Mutations in a minibinder against a PaaI family thioesterase

The binder covers a stretch of β-strands and adjoining loops on a PaaI family thioesterase from a Rhodospirillaceae bacterium. Hydrophobic side chains lie exposed on the strands, while the loops are rich in arginine. The 87-residue binder meets this surface with an N-terminal loop and helices 1 and 4.

Target sequence: MTQMSSDQAIARLAKRPPVGASKLLGSEPVEIDTERGFARIAYAAKPEFCNYLGLVHGGFLSAMMDEAMAIAAAAQRNFEYVVPTLAMKTTYLAPAKPGRLLAEGLVVRAGRRVAFLEAKLFNEDGILAATASATAHIRKAPWL

Starting binder sequence: SNYTENDKGDDSPEVMADLTKLVARIESMTPAEREKLRKAFEAAGKNKLDALVAFMAEAGLGGLKLSKSILEDIVDKLQLMFERDQQ

This is the structural model for those sequences.
């Protein structure tokens, strides 16, 4: 009954107050599963995100994964809660270059007030470039 | 060393700050500390919350003002973490 389609969840997400970081990262939601607590988000990685080797700085990859995890957790809560990150660990597995990157966020476990989240990031060639895990606080959205 | 029985105020900045301290300490455990806590959880059976409170006291976090509900969520996270360690 409360299960949204992916398109409905994406539309619901777009109704929230705008987030400057999402705009900077070129965030484009691709798929959201509210029952699973899963989000797949495309990111438009810019040359400005790169180090001197032309590779996207790990901090930007982490920000993409952090957002994807937060969206996954918020979607599982029908976007009635915000899910600020308390701790995050990132492992970098392969380089990423500017282009279309894909982050997947997943709720591994969520209680009433604390969520355990995981993420994957795929580079412009579709290769797994990073993974992350996070612990997040679950708080009522301040605008509701 | 104690916790609150209700979760009134769980959305407050003060609770978020205290929860951040606990999470940071858990994420920074050495392998020896992690194994010690795992064993304490195993020995505690159904009393894992008491084991977490004891860990917090030993870690200098006995003064945090976290609700029982929050601490039970942390117990669940730790149990999942320990289960994955054994696979």
């Amino acid at each position: 009954m409360t299960q949204m389609s992916s398109d409905q969840a994406i539309a619901r997400l777009a109704k929230r107050p705008p987030v400057g970081a999402s705009k900077l990262l070129g965030s484009e939601p691709v798929e959201i599963d509210t029952e699973r607590g899963f989000a797949r988000i495309a990111y438009a990685a810019k040359p400005e995100f790169c180090n001197y080797l032309g590779l996207v700085h790990g901090g930007f990859l982490s920000a993409m994964m952090d957002e994807a995890m937060a969206i996954a957790a918020a979607a599982q809560r029908n976007f009635e809660y915000v899910v600020p990150t308390l701790a995050m660990k990132t492992t970098y597995l392969a380089p990423a270059k500017p282009g279309r990157l894909l982050a997947e966020g997943l709720v591994v476990r969520a209680g009433r007030r604390v969520a355990f989240l995981e993420a994957k990031l795929f580079n412009e060639d579709g290769i797994l470039a990073a993974t992350a895990s996070a612990t997040a606080h679950i708080r009522k959205a301040p605008w509701l | 060393s104690n916790y609150t029985e209700n979760d009134k105020g769980d959305d407050s900045p003060e609770v978020m700050a205290d929860l951040t301290k606990l999470v940071a300490r858990i994420e920074s455990m050495t392998p020896a500390e992690r194994e010690k806590l795992r064993k304490a959880f195993e020995a505690a059976g159904k009393n894992k919350l008491d084991a977490l409170v004891a860990f917090m006291a030993e870690a200098g976090l006995g003064g945090l003002k976290l609700s029982k509900s929050i601490l039970e969520d942390i117990v669940d996270k730790l149990q999942l973490m320990f289960e994955r360690d054994q696979q």

All structures and binding outcomes here are computed predictions, not measurements. Each mutant is made from and compared with the template, the best design up to that point. Mutations always refer to the binder.

The first mutant combines D7E and K77F. Loop residue D7 forms a salt bridge with target R112, and K77 in helix 4 rests on target T135. Predicted affinity falls, and the starting design remains the template. E7 keeps the bridge, while F77 lies against target F116 instead. The rigid ring may fit poorly, although the longer acid could also be responsible.

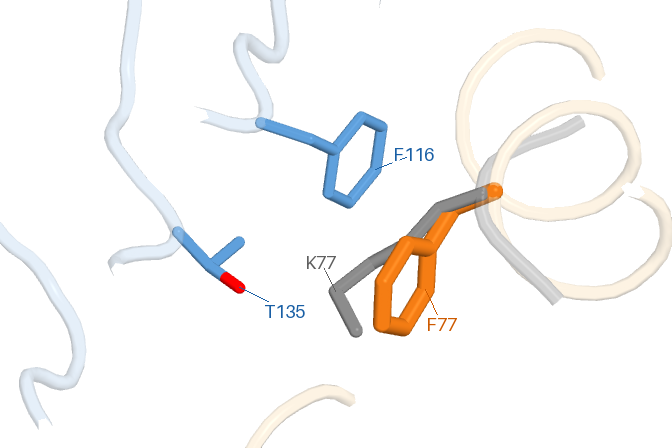
K77F beside target F116 and T135, with the old side chain in gray, the new one in orange and target residues in blue. Throughout, dashed lines are the polar contacts of just the one model drawn; the discussion ignores those that don't recur across predictions.

D11N is paired with K77E. In the binder loop, D11 forms a salt bridge with target R113 and hydrogen bonds with target R139 and K140, while K77 touches target T135. The calculation strongly disfavors the pair. No reliable binding pose emerges, so removing the charge at 11 cannot be separated from reversing it at 77.

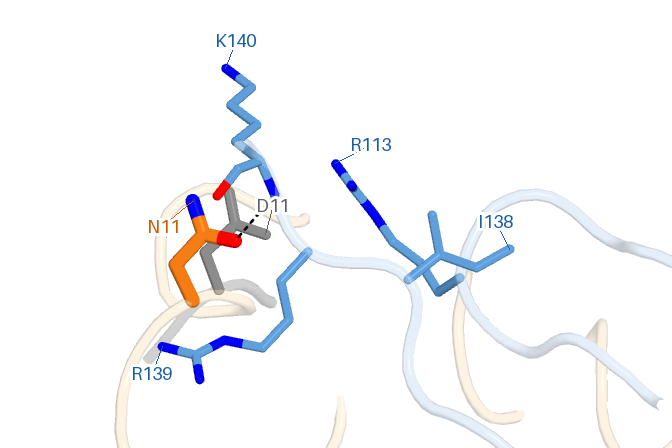
D11N with target R113, I138, R139 and K140.

M16H alters a helix 1 residue that sits against target P84, L86, H137 and R139. Predicted affinity rises, and this mutant becomes the template. Histidine gives up the contact with target L86 but keeps the others and hydrogen-bonds to target H137. A ring that can both pack and hydrogen-bond seems to suit this partly polar site.

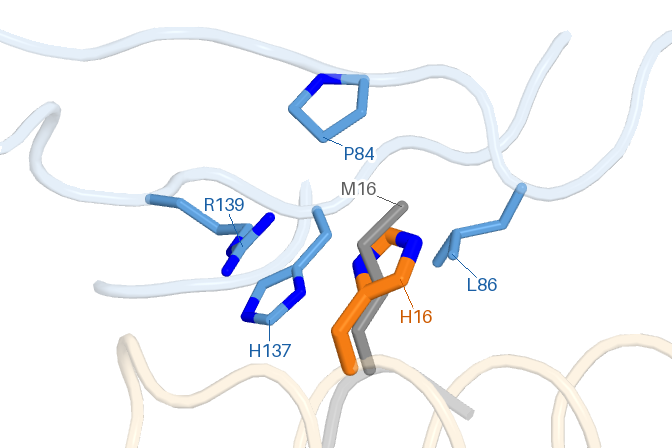
M16H among target P84, L86, H137 and R139.

D73S and L80N both lie in helix 4. D73 hydrogen-bonds to the backbone of target R112, R113 and V114, and L80 contacts target V108, R109 and F116. This mutant ranks far lower. Its position on the target is uncertain, but serine is probably too short to replace the carboxylate, and asparagine offers less hydrophobic surface than leucine.

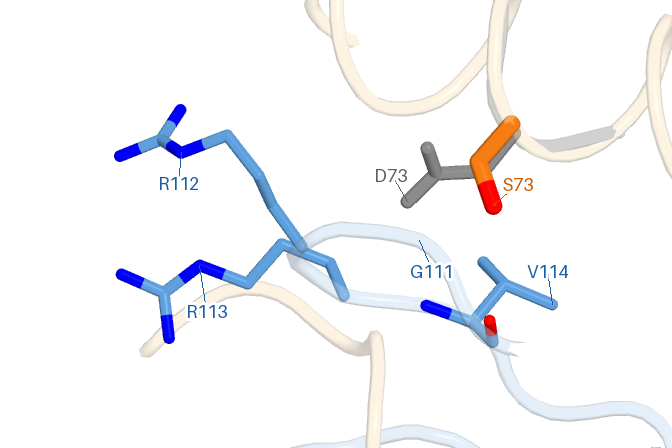
D73S, superimposed on the earlier design's pose, with target G111, R112, R113 and V114.

K8E changes a loop residue with no persistent target contact, and L80F changes the leucine lying on target V108, R109 and F116. Together they are predicted to be tolerated, with essentially no change, and the template stays as it is. E8 remains unengaged and F80 reaches the same three partners, suggesting room for a larger hydrophobe.

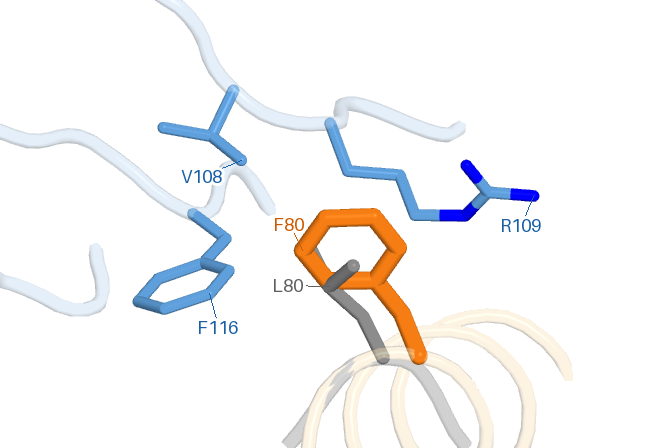
L80F against target V108, R109 and F116.

In the D73Q and R84Y mutant, the old aspartate grips the backbone of target R112 to V114, and the old arginine in helix 4 pairs with target E118. Predicted affinity decreases sharply. Q73 preserves the backbone bonds, and Y84 touches target F116 and hydrogen-bonds to target E118. Binder R34 also approaches the like-charged target K89, and binder L19 leaves target V114. Neutral hydrogen bonds may be poor substitutes for charged ones, though neither mutation is isolated.

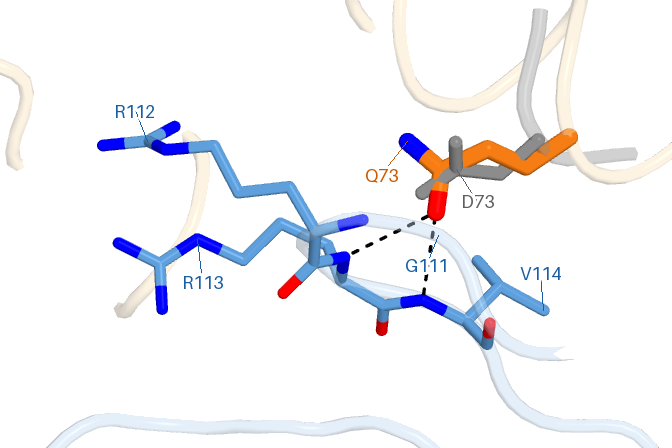
D73Q with target G111, R112, R113 and V114.

D11Q, on its own, replaces the aspartate that engages target R113, R139 and K140. It is predicted to be severely damaging. Glutamine retains the hydrogen bonds but loses the salt bridge and the packing against target K140. Binder D7 now pairs with target R113, evidently without compensating. This points to a need for a short, charged side chain at 11.

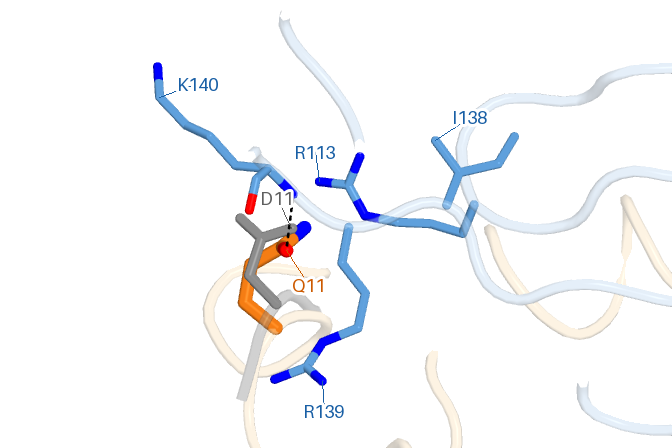
D11Q near target R113, I138, R139 and K140.

E27K reverses the charge of a helix 1 residue that only grazes target A87 and T135. The mutant is heavily disfavored by the calculation, even though K27 gains a hydrogen bond to the backbone of target M88. The contacts alone do not explain this, but repulsion from the neighboring target K89 is plausible.

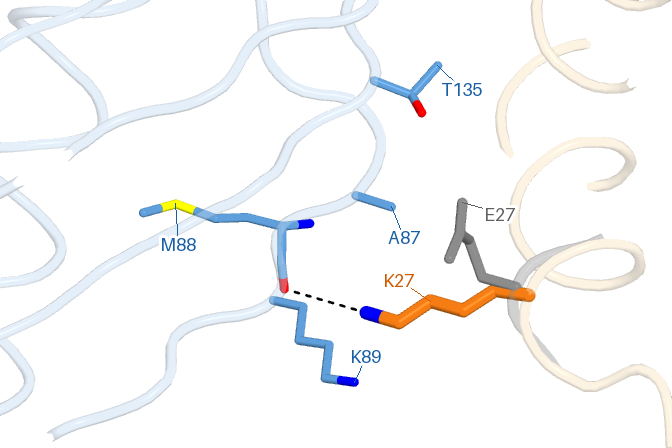
E27K beside target A87, M88, K89 and T135.

D10L and I70G replace two residues that lean on target R113, one from the loop and one from helix 4. The backbone of D10 also bonds to target H137. Predicted affinity falls steeply. L10 keeps both contacts and binder H16 picks up target L86, but G70 scarcely reaches the target. Lost packing, a less stable helix or the removal of an acid near arginines could each contribute.

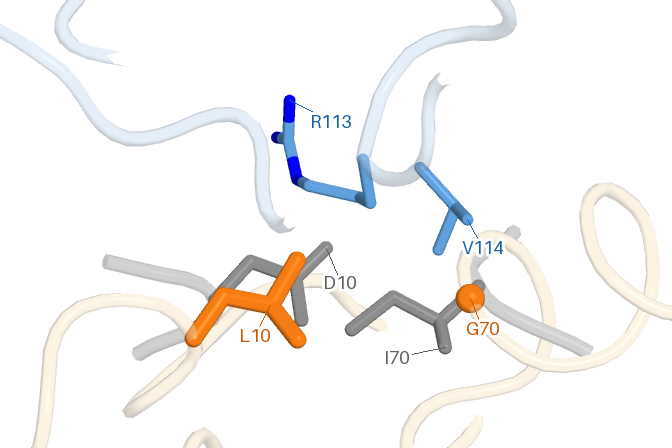
D10L and I70G with target R113 and V114.

K77I is combined with L80F. In the template, K77 contacts target F116 and T135, and L80 contacts target V108, R109 and F116. This mutant ranks higher, and both mutations are carried forward. I77 nestles against target R109, V114, A115 and F116. F80 keeps target V108 and R109, while binder M81 gains contact with target F116. Because L80F made little difference alongside K8E, the fit of isoleucine on this largely hydrophobic patch is the likelier cause, though the two may cooperate.

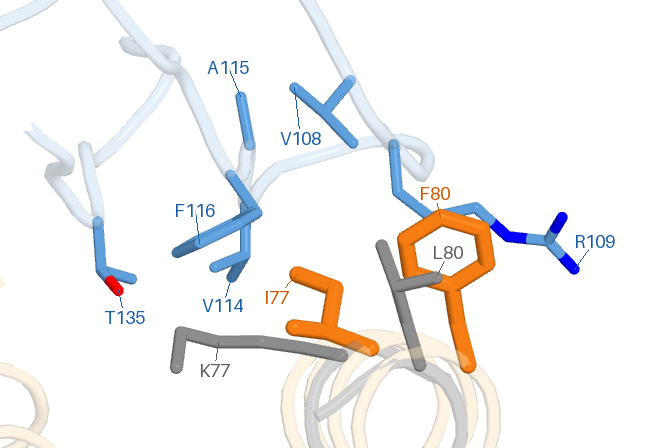
K77I and L80F with target V108, R109, V114, A115, F116 and T135.

D7I removes the loop aspartate paired with target R112. Predicted affinity is about the same, and the template is retained. I7 touches target P142 instead, so the salt bridge appears dispensable, or at least replaceable by a hydrophobic contact.

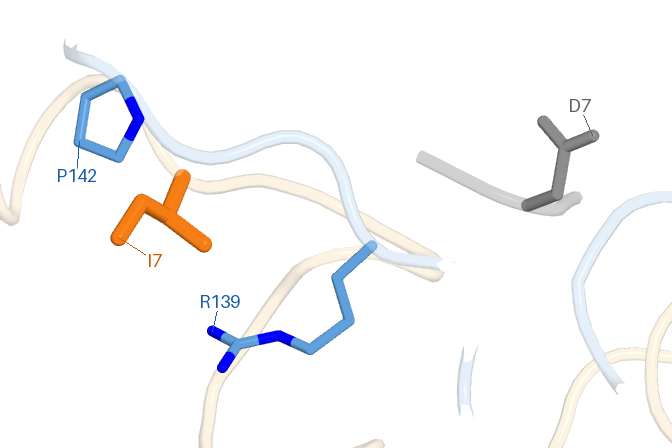
D7I near target R139 and P142, with the old binder superimposed on the new pose.

D11E and D73Y replace the aspartate bridging to target R113 and the one holding the backbone of target R112 to V114. The combination is predicted to be highly damaging. The model finds no dependable pose. Glutamate preserves charge but adds length, and tyrosine is probably too bulky for the loop, so either could be at fault.

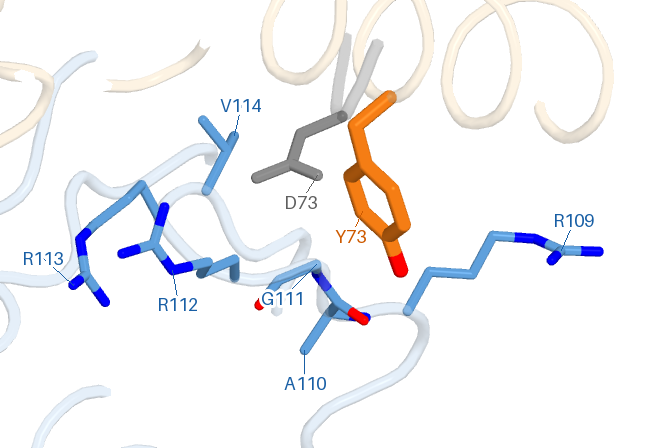
D73Y beside the target segment from R109 to V114.

L19Y enlarges a helix 1 residue seated on target L86, V114 and H137. Predicted affinity decreases greatly. Tyrosine touches the same residues, but binder D11 loses its hold on target K140, and binder H16 loses its hydrogen bond to target H137. The larger ring probably nudges these neighbors out of position.

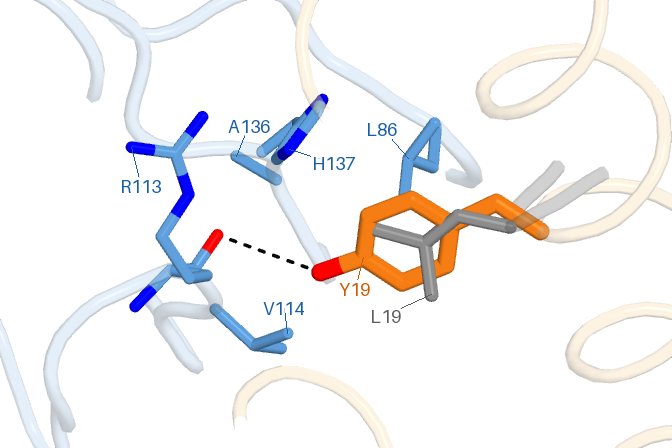
L19Y among target L86, R113, V114, A136 and H137.

D7E returns, now with I77A. D7 pairs with target R112, and I77 covers target R109, V114, A115 and F116. The mutant ranks lower. E7 again keeps the bridge, whereas A77 makes no lasting contact and binder F80 picks up target F116. Lost packing at 77 is the simplest explanation, although a cost from D7E cannot be excluded.

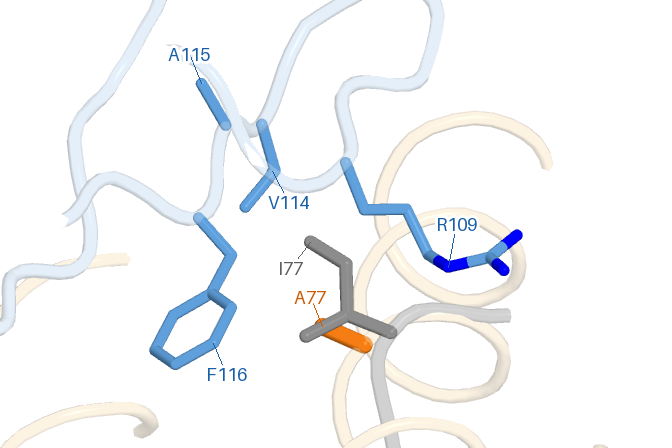
I77A facing target R109, V114, A115 and F116.

F55W changes a helix 3 residue with no regular target contact, and M81R changes the helix 4 methionine resting on target F116. The pair is predicted to be advantageous and enters the template. W55 stays out of the interface, while R81 keeps the contact with target F116 but comes close to the positive target K89. These contacts leave the gain unexplained. Arginine might interact well with the aromatic ring, or tryptophan might steady the binder's fold.

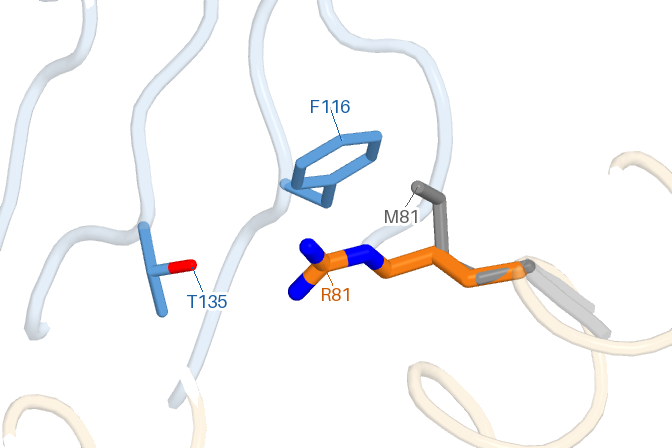
M81R near target F116 and T135.

L19Q is paired with S69Y. L19 sits on target L86, V114 and H137, while S69 in helix 4 just brushes target R112. Predicted affinity falls. Q19 hydrogen-bonds to target H137 but leaves target V114, Y69 lies on target R112, and binder D11 loses its links to target R139 and K140. As with L19Y, replacing the leucine may unsettle the binder loop, though S69Y could share the cost.

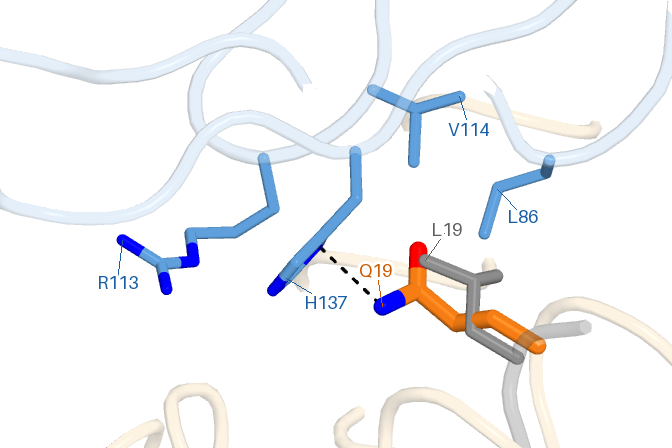
L19Q with target L86, R113, V114 and H137.

The best design overall carries M16H, F55W, K77I, L80F and M81R. Its predicted affinity is far higher than that of the starting design, and its interface is modeled with confidence.

Final binder sequence: SNYTENDKGDDSPEVHADLTKLVARIESMTPAEREKLRKAFEAAGKNKLDALVAWMAEAGLGGLKLSKSILEDIVDILQFRFERDQQ

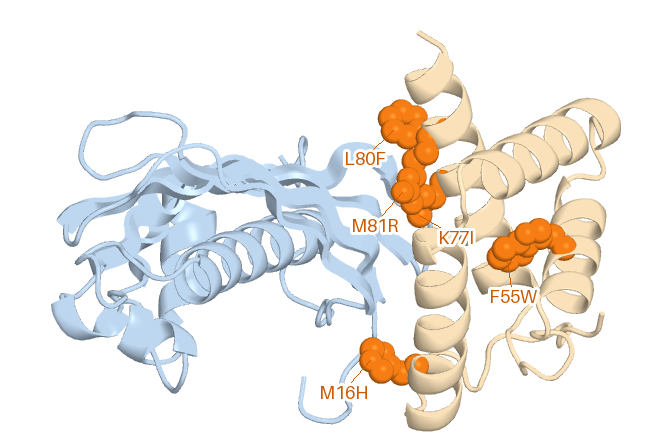
The final complex, with the target in pale blue, the binder in pale orange and side chains that differ from the start as orange spheres.

Against this target, the predictions favor a closely fitted hydrophobic center flanked by acidic anchors. Binder L19, V23, I74 and I77 cover the strands around target L86, V114, F116 and T135. Medium-sized aliphatic side chains fare best at 19 and 77, while 80 accepts leucine or phenylalanine and 16 prefers histidine, which bonds to target H137. Binder D11 pairs with target R113, and binder D73 holds the backbone of the same loop. Binder E27, D76 and R84 add salt bridges to target K89, R109 and E118, respectively, whereas position 7 need not be charged. W55 and R81 are favored as a pair, for reasons that remain unclear.

The predictions argue against lysine at 27, tyrosine at 19 and glutamine at 11. With less certainty, because the evidence comes from double mutants, they also discourage replacing D73 or stripping the side chains from 70 and 77.